The target is 5-formyltetrahydrofolate cyclo-ligase from Candidatus Mesenet: MFDIVEKKRELREKYRKIRQEISRDYAIHAASLIAEAFIENIIMSESEIIAGYIPRDGEINVISLMQKLQDLGHKIIVPIVDQNSDCLLFQEWKTVSQIENYVIPNVVITPLIAFDQNQNRLGFGGGWYDRTIEKLRPLGCKFIGVAYDLQFCKQLPIEDHDQALDNIVTVYDKR

The starting design is a 64-residue minibinder: NEIAEALDELDDEEMMELLDEMYEEVAEELGIDEFDIDDEKDAELWNMMFKAFNEVYEEAEKQQ

The binder's second helix lies against a target helix bearing R24, A27 and I28. Its third helix runs past the target loop holding I54, P55 and R56, and along a largely nonpolar stretch from V78 to V81, with target F124 near one end and W93 and K94 near the other. All structures and binding effects here are inferred by computation, not observed. Each variant is built on the best design so far, which we call the reference.

Take F50L with N54T. Binder F50 rests on target V78, I80 and Q91, while N54 hydrogen bonds to the backbone of target T95. Can this variant out-bind the starting design? Yes, it is predicted to, and it becomes the reference. L50 keeps the same neighbours, and T54 settles against target W93 and K94. The patch apparently needs no aromatic ring, though either edit could account for the gain.

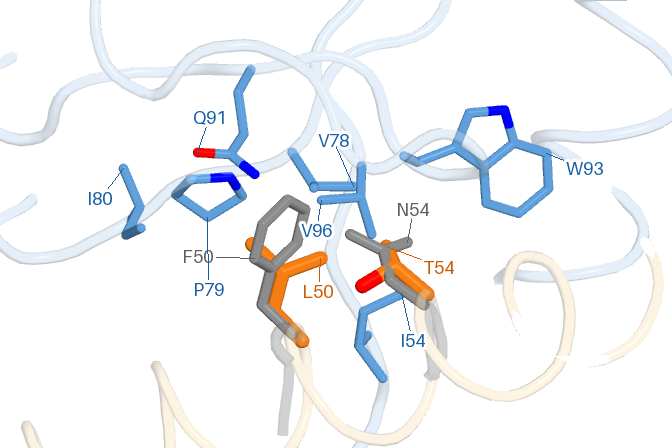
F50L and N54T near target V78, I80, Q91 and W93, with old side chains gray, new ones orange and target residues blue. Throughout, dashed lines are the polar contacts of just the one model drawn; some don't hold up in repeat predictions, and the text doesn't count them.

Next come L7I and E34L. Binder L7 has no lasting contact with the target, and E34 uses its backbone to hydrogen bond with target R16. Would the pair strengthen the grip? Yes, modelled binding improves, and both edits carry forward. I7 still has no steady partner, and L34 keeps the backbone bond. Elsewhere, binder Y23 now meets target D57, but the contacts at the edited positions do not explain the improvement.

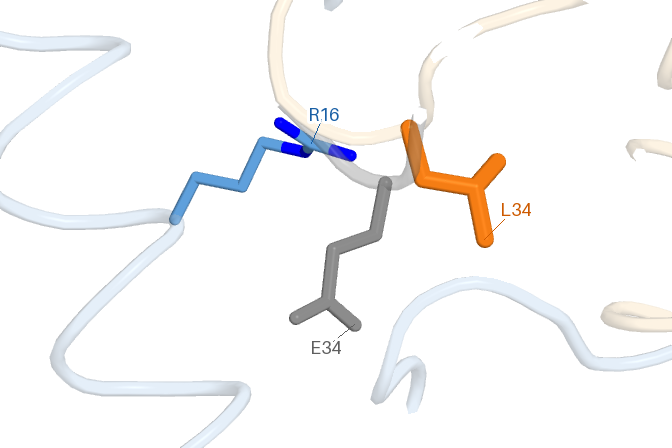
E34L beside target R16.

Now consider L34A with D42L. Binder L34 has that backbone bond to target R16, while D42 forms a salt bridge with target R56 and leans on F124. Is this variant worse at binding than the reference? Yes, far worse in the prediction, so it is dropped. A34 preserves the backbone bond and L42 still touches F124, but the salt bridge is gone. Leucine cannot answer arginine's positive charge, which is the likeliest cost.

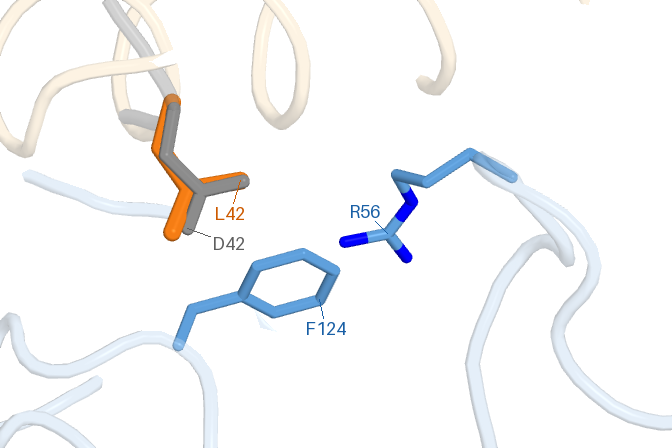
D42L with target R56 and F124.

Suppose we combine D42T with L45Q. Binder D42 pairs with target R56, which L45 only grazes. Would these edits be worth keeping? No, computed binding declines steeply. T42 hardly reaches target R56 or F124, although Q45 does hydrogen bond to R56. A neutral hydrogen bond from one helical turn away seems a poor substitute for the charged pair.

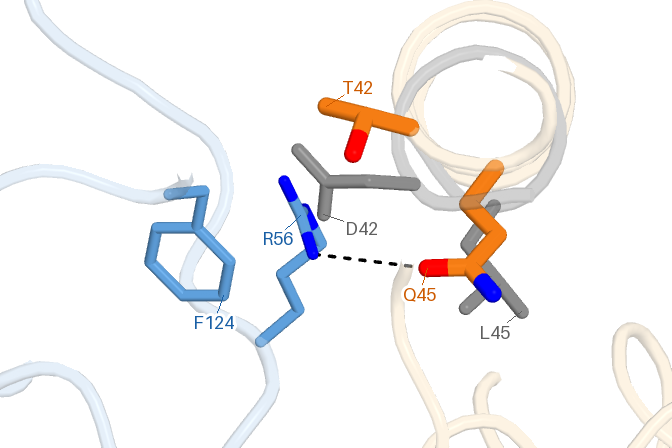
D42T and L45Q near target R56 and F124.

Binder Y23 lies against target R56 and D57, and binder T54 against target K94 and T95. Can a variant with Y23T and T54N out-bind the reference? No, it is predicted to fall short. N54 hydrogen bonds to the backbones of K94 and T95, but T23 has no stable contact. Threonine is probably too short to span the gap that the tyrosine ring fills, though this pair cannot separate the two effects.

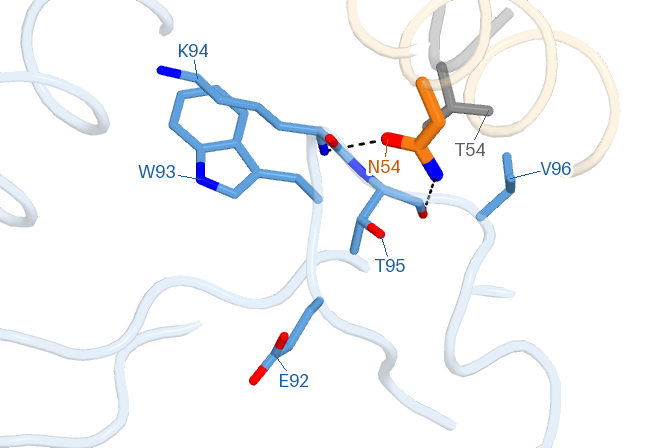
T54N alongside target W93, K94 and T95.

Turn to D39K and W46M. Binder D39 hydrogen bonds to the backbone of target G126; W46 bonds to the backbone of target P79 and nestles among P79, V81, L88 and Y129. Would these edits tighten the hold? Yes, predicted binding strengthens, and this is the new reference.

K39 forms a salt bridge with target D86, makes a backbone hydrogen bond to W128, and lies against both W128 and the like-charged R131. M46 touches target R56, P79 and L88, while binder D42 adds hydrogen bonds to target R56 and G126. The new charge pair may help, and flexible methionine may let the helix seat more closely, but neither edit can be credited alone.

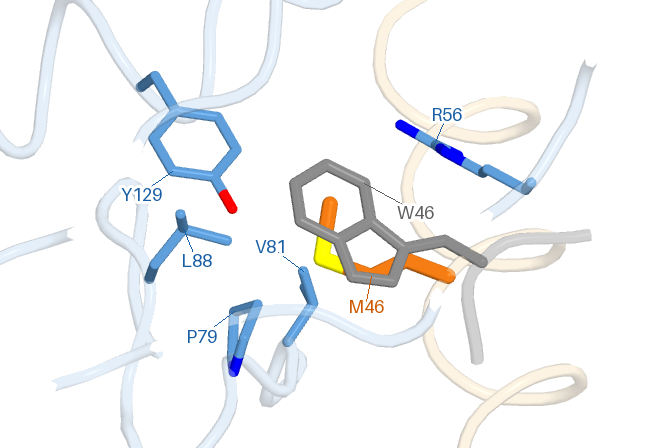
W46M among target R56, P79, V81, L88 and Y129.

What about D42E with F53K? Binder D42 now engages target R56, F124, G126 and W128, and F53 sits on target I54, I63 and W93. Does this variant bind worse than the reference? Yes, it is predicted to be far worse. The binder cannot be placed reliably, so there are no new contacts to read. Lysine would bring a charge into a nonpolar patch, and glutamate may be too long for aspartate's niche; either could be responsible.

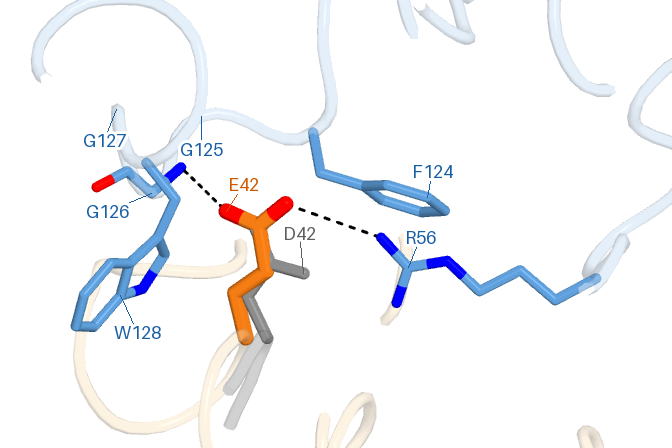
D42E with target R56, F124, G126 and W128.

Try A43G and Y57R. Binder A43 touches target V81 and W128, and Y57 rests on target K94. If adopted, would they earn their place? Not especially; modelled binding barely changes, and the reference stands. G43 nearly loses touch with both neighbours, whereas R57 contacts target W93 and K94 and hydrogen bonds to the W93 backbone. A small loss may offset a small gain, or neither edit may matter much.

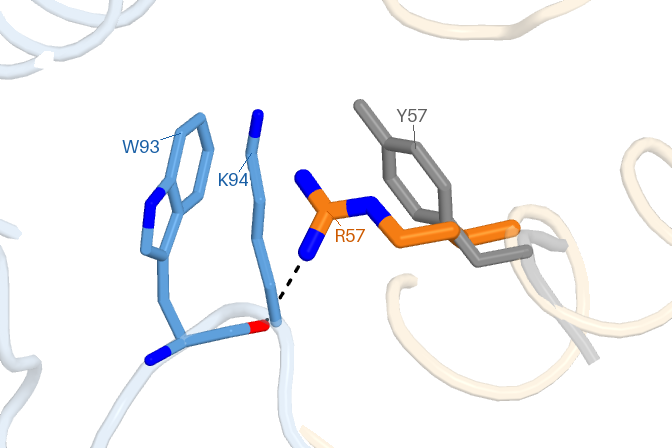
Y57R next to target W93 and K94.

Binder D12 lies on target A31, and binder E58 on target V96. Can a variant with D12G and E58Q beat the reference? No, the prediction is roughly a tie, and neither edit is kept. G12 only brushes target I28, and Q58 hydrogen bonds to the backbone of target K94. Binder L10 picks up target N61, I63 and S64, while binder D8 loses its salt bridge to K94. Contacts appear to be traded with little net effect.

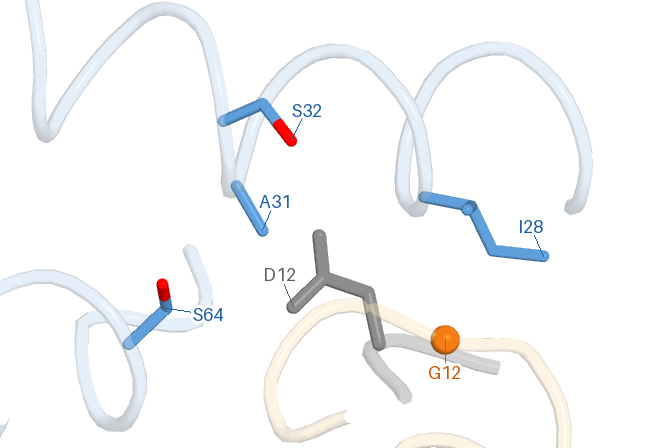
D12G near target I28, A31, S32 and S64.

Now take M16E with L19K. Binder M16 fits against target R24, A27 and I28, and L19 against target P55. Would these edits strengthen the grip? No, the computed grip is much weaker, and no trustworthy bound arrangement emerges. Glutamate might seem a partner for R24, but A27, I28 and P55 are nonpolar. Stripping water from charged side chains to press them on such a surface is plausibly too costly.

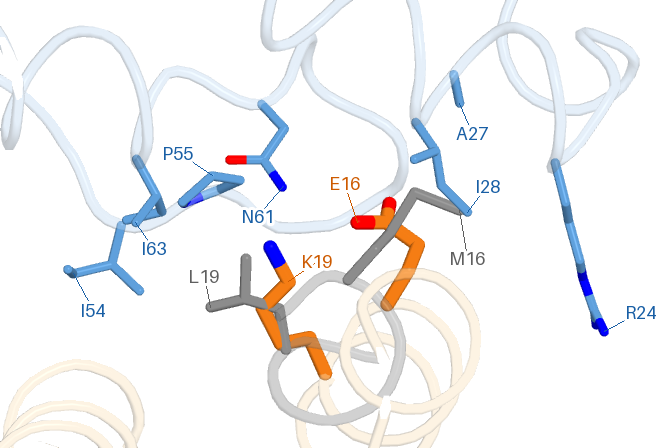
M16E and L19K with target R24, A27, I28 and P55.

On the same helix, consider D12W and M15A. Binder D12 touches target A31, and M15 touches target I63. We can first set beside them a separate pair of edits from this helix, E17P and Y23W, and take that pair on its own. Binder E17 scarcely reaches target R24, while Y23 lies on target R56 and D57 and hydrogen bonds to D57. Is the variant with E17P and Y23W worse at binding than the reference? No, they are comparable in the prediction, and the reference stays. P17 touches R24, and W23 covers target I54, P55 and R56, hydrogen bonding to the P55 backbone. Another large aromatic residue seems able to do tyrosine's job, and proline, often a helix breaker, appears tolerated in this pairing.

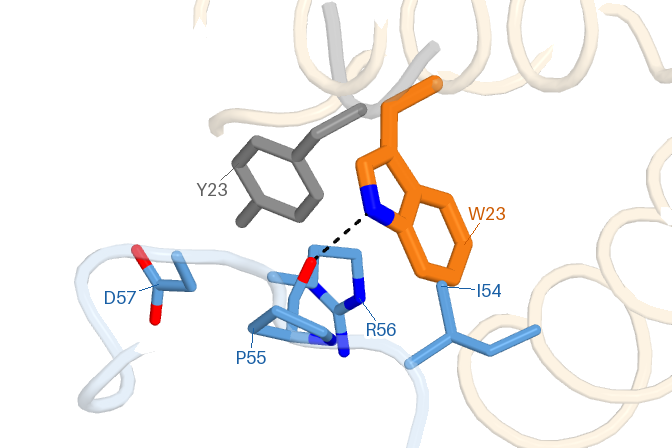
Y23W against target I54, P55, R56 and D57.

So what of D12W and M15A, at the positions facing target A31 and I63? Would they be worth adopting? No, predicted binding falls sharply. Neither W12 nor A15 holds a steady contact, and binder M16 slips from target R24 and A27 toward P55. Alanine probably cannot reach I63, and bulky tryptophan may displace the helix. A larger side chain does not guarantee more contact.

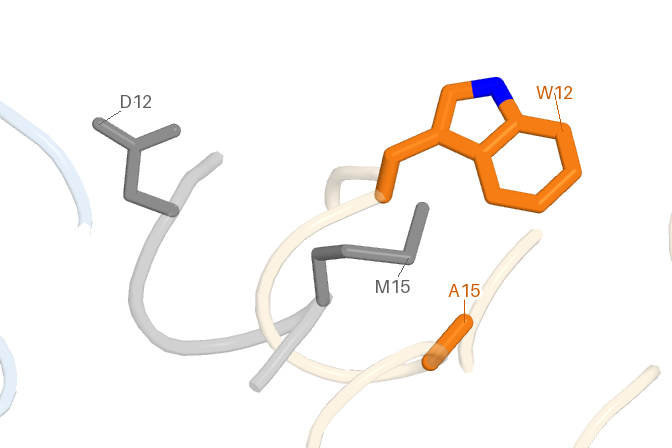
D12W and M15A, with the old binder laid onto the new pose and no target residue near enough to draw.

Binder F35 rests on target E13, and binder A43 on target V81 and W128. Can a variant with F35N and A43Y out-bind the reference? No, it falls short in the modelling. N35 only skims target R16, and Y43 keeps V81 but not W128. The salt bridge from binder K39 to target D86 also disappears. Losing the phenylalanine contact could contribute, as could crowding by tyrosine where alanine fits.

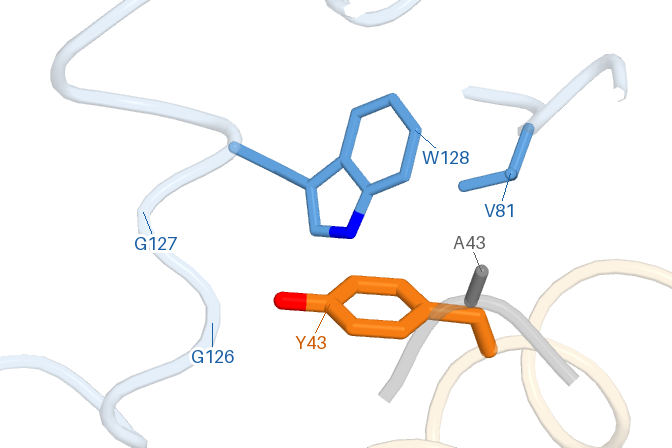
A43Y near target V81, G126 and W128.

Consider E17R with N47D. Binder E17 is at the fringe of target R24, whereas N47 touches target V81 and hydrogen bonds to its backbone. Would the pair improve the hold? No, it is predicted to weaken it. R17 remains marginal, and D47 has no lasting contact. Asparagine can donate a side-chain hydrogen bond and aspartate cannot, which may explain the loss, although placing arginine near R24 could also hurt.

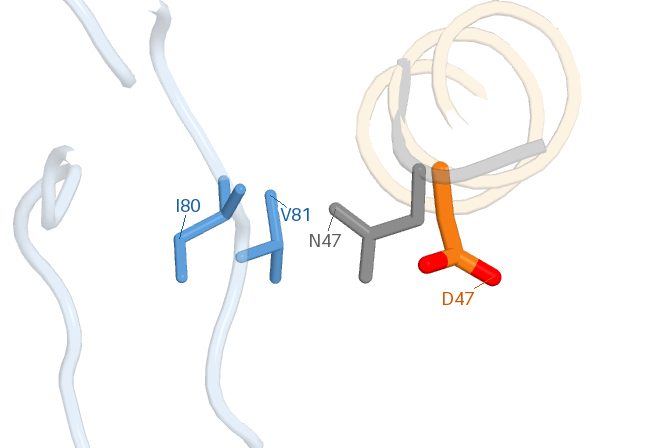
N47D beside target I80 and V81.

Next are M16W and A43V. Binder M16 sits against target R24, A27 and I28, and A43 against target V81 and W128. Is this variant a poorer binder than the reference? Yes, by a wide predicted margin, and its position on the target is too uncertain to assign contacts. Both edits keep a hydrophobic side chain while adding bulk, which suggests that at least one of these sites has little room to spare.

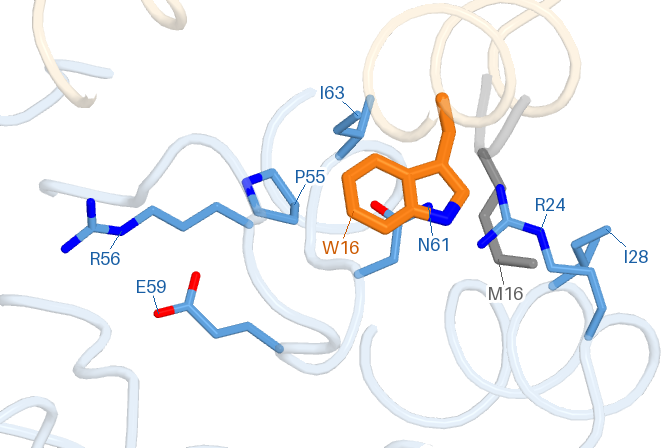
M16W with target R24, I28, P55 and I63.

Take D42S with Y57K. Binder D42 holds its salt bridge to target R56 amid F124, G126 and W128, and Y57 lies on target K94. Would these edits be worth keeping? No, computed binding declines greatly. S42 retains only a backbone hydrogen bond to R56, while K57 still touches K94. Neighbouring lysines may repel, but position 42 is the stronger suspect: variants with leucine, threonine, glutamate or serine there all fare far worse, albeit each with a second edit.

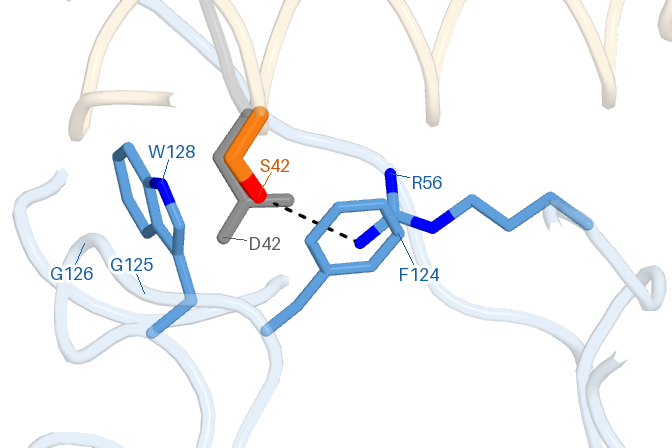
D42S near target R56, F124, G126 and W128.

Now pair A43G with T54N. Binder A43 contacts target V81 and W128, and T54 contacts target T95. Can this variant out-bind the reference? No, they come out about level in the prediction, so the reference is retained. G43 makes only glancing contact, while N54 hydrogen bonds to the backbones of target K94 and T95. Asparagine thus seems acceptable here, which points toward Y23T as the cause of the earlier decline with T54N.

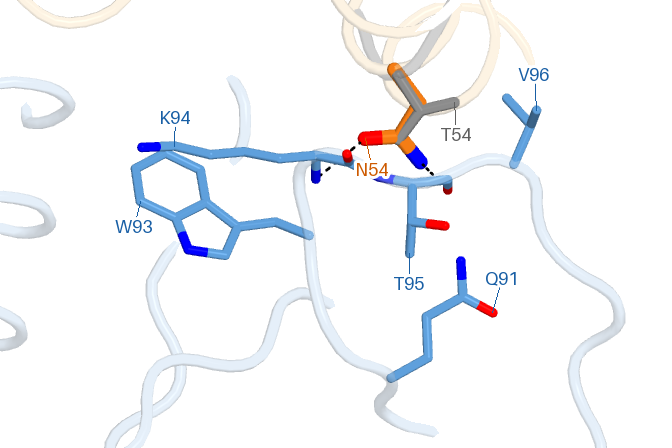
T54N with target W93, K94, T95 and V96.

Consider D8E with E17R. Binder D8 forms a salt bridge with target K94, and E17 just brushes target R24. Would these edits strengthen the grip? No, the modelled grip weakens. E8 keeps the charge but loses the bridge, and R17 still hardly meets R24. The bridge may depend on aspartate's geometry, but an earlier variant loses it and ties. Since both variants containing E17R decline, that arginine may share the blame.

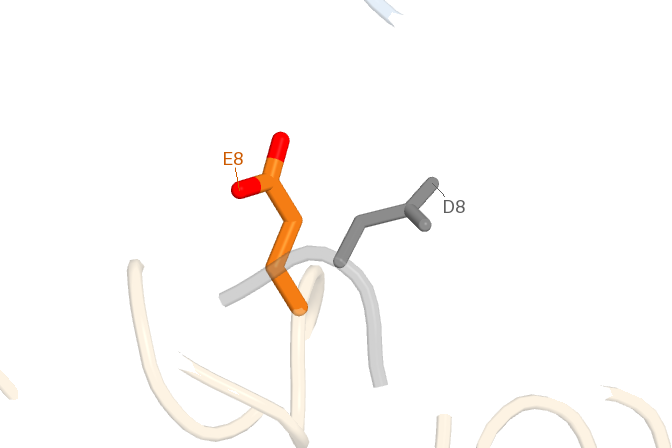
D8E, with the old binder overlaid on the new pose and no target residue close enough to show.

The best design overall carries L7I, E34L, D39K, W46M, F50L and N54T, and is predicted to bind far better than the start: NEIAEAIDELDDEEMMELLDEMYEEVAEELGIDLFDIDKEKDAELMNMMLKAFTEVYEEAEKQQ

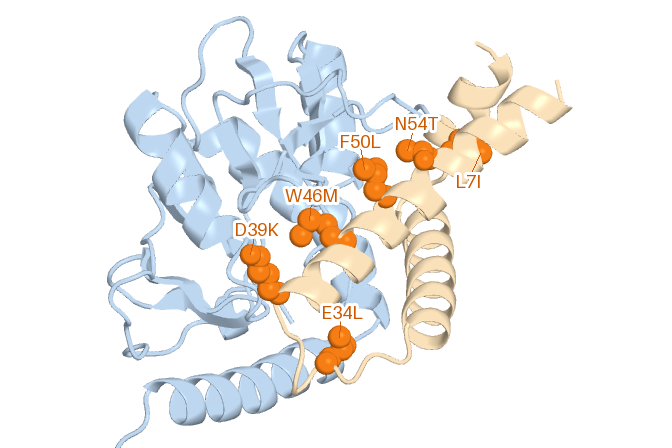
The final complex, with the target pale blue, the binder pale orange and side chains that differ from the start as orange spheres.

What, then, does this target want from a binder? Because the edits come in pairs, lessons about single positions remain inferences. Most consistently, the predictions favor aspartate at binder position 42, paired with target R56 and tucked against F124, G126 and W128. Around it, they favor K39 together with M46, a small residue at 43, and asparagine at 47 to meet the backbone of target V81.

They also favor well-fitted nonpolar side chains: binder M15, M16 and L19 against target I63, I28 and P55, binder L50 against target V78 and I80, and binder F53 against target I54, I63 and W93. Binder position 23 appears to suit a large aromatic residue, while 54, 57 and 58 allow some variety. The predictions argue against replacing D42, putting charges on the nonpolar face, adding bulk at 12, 16 or 43, and shortening the side chains at 15 or 23 until they no longer reach the target.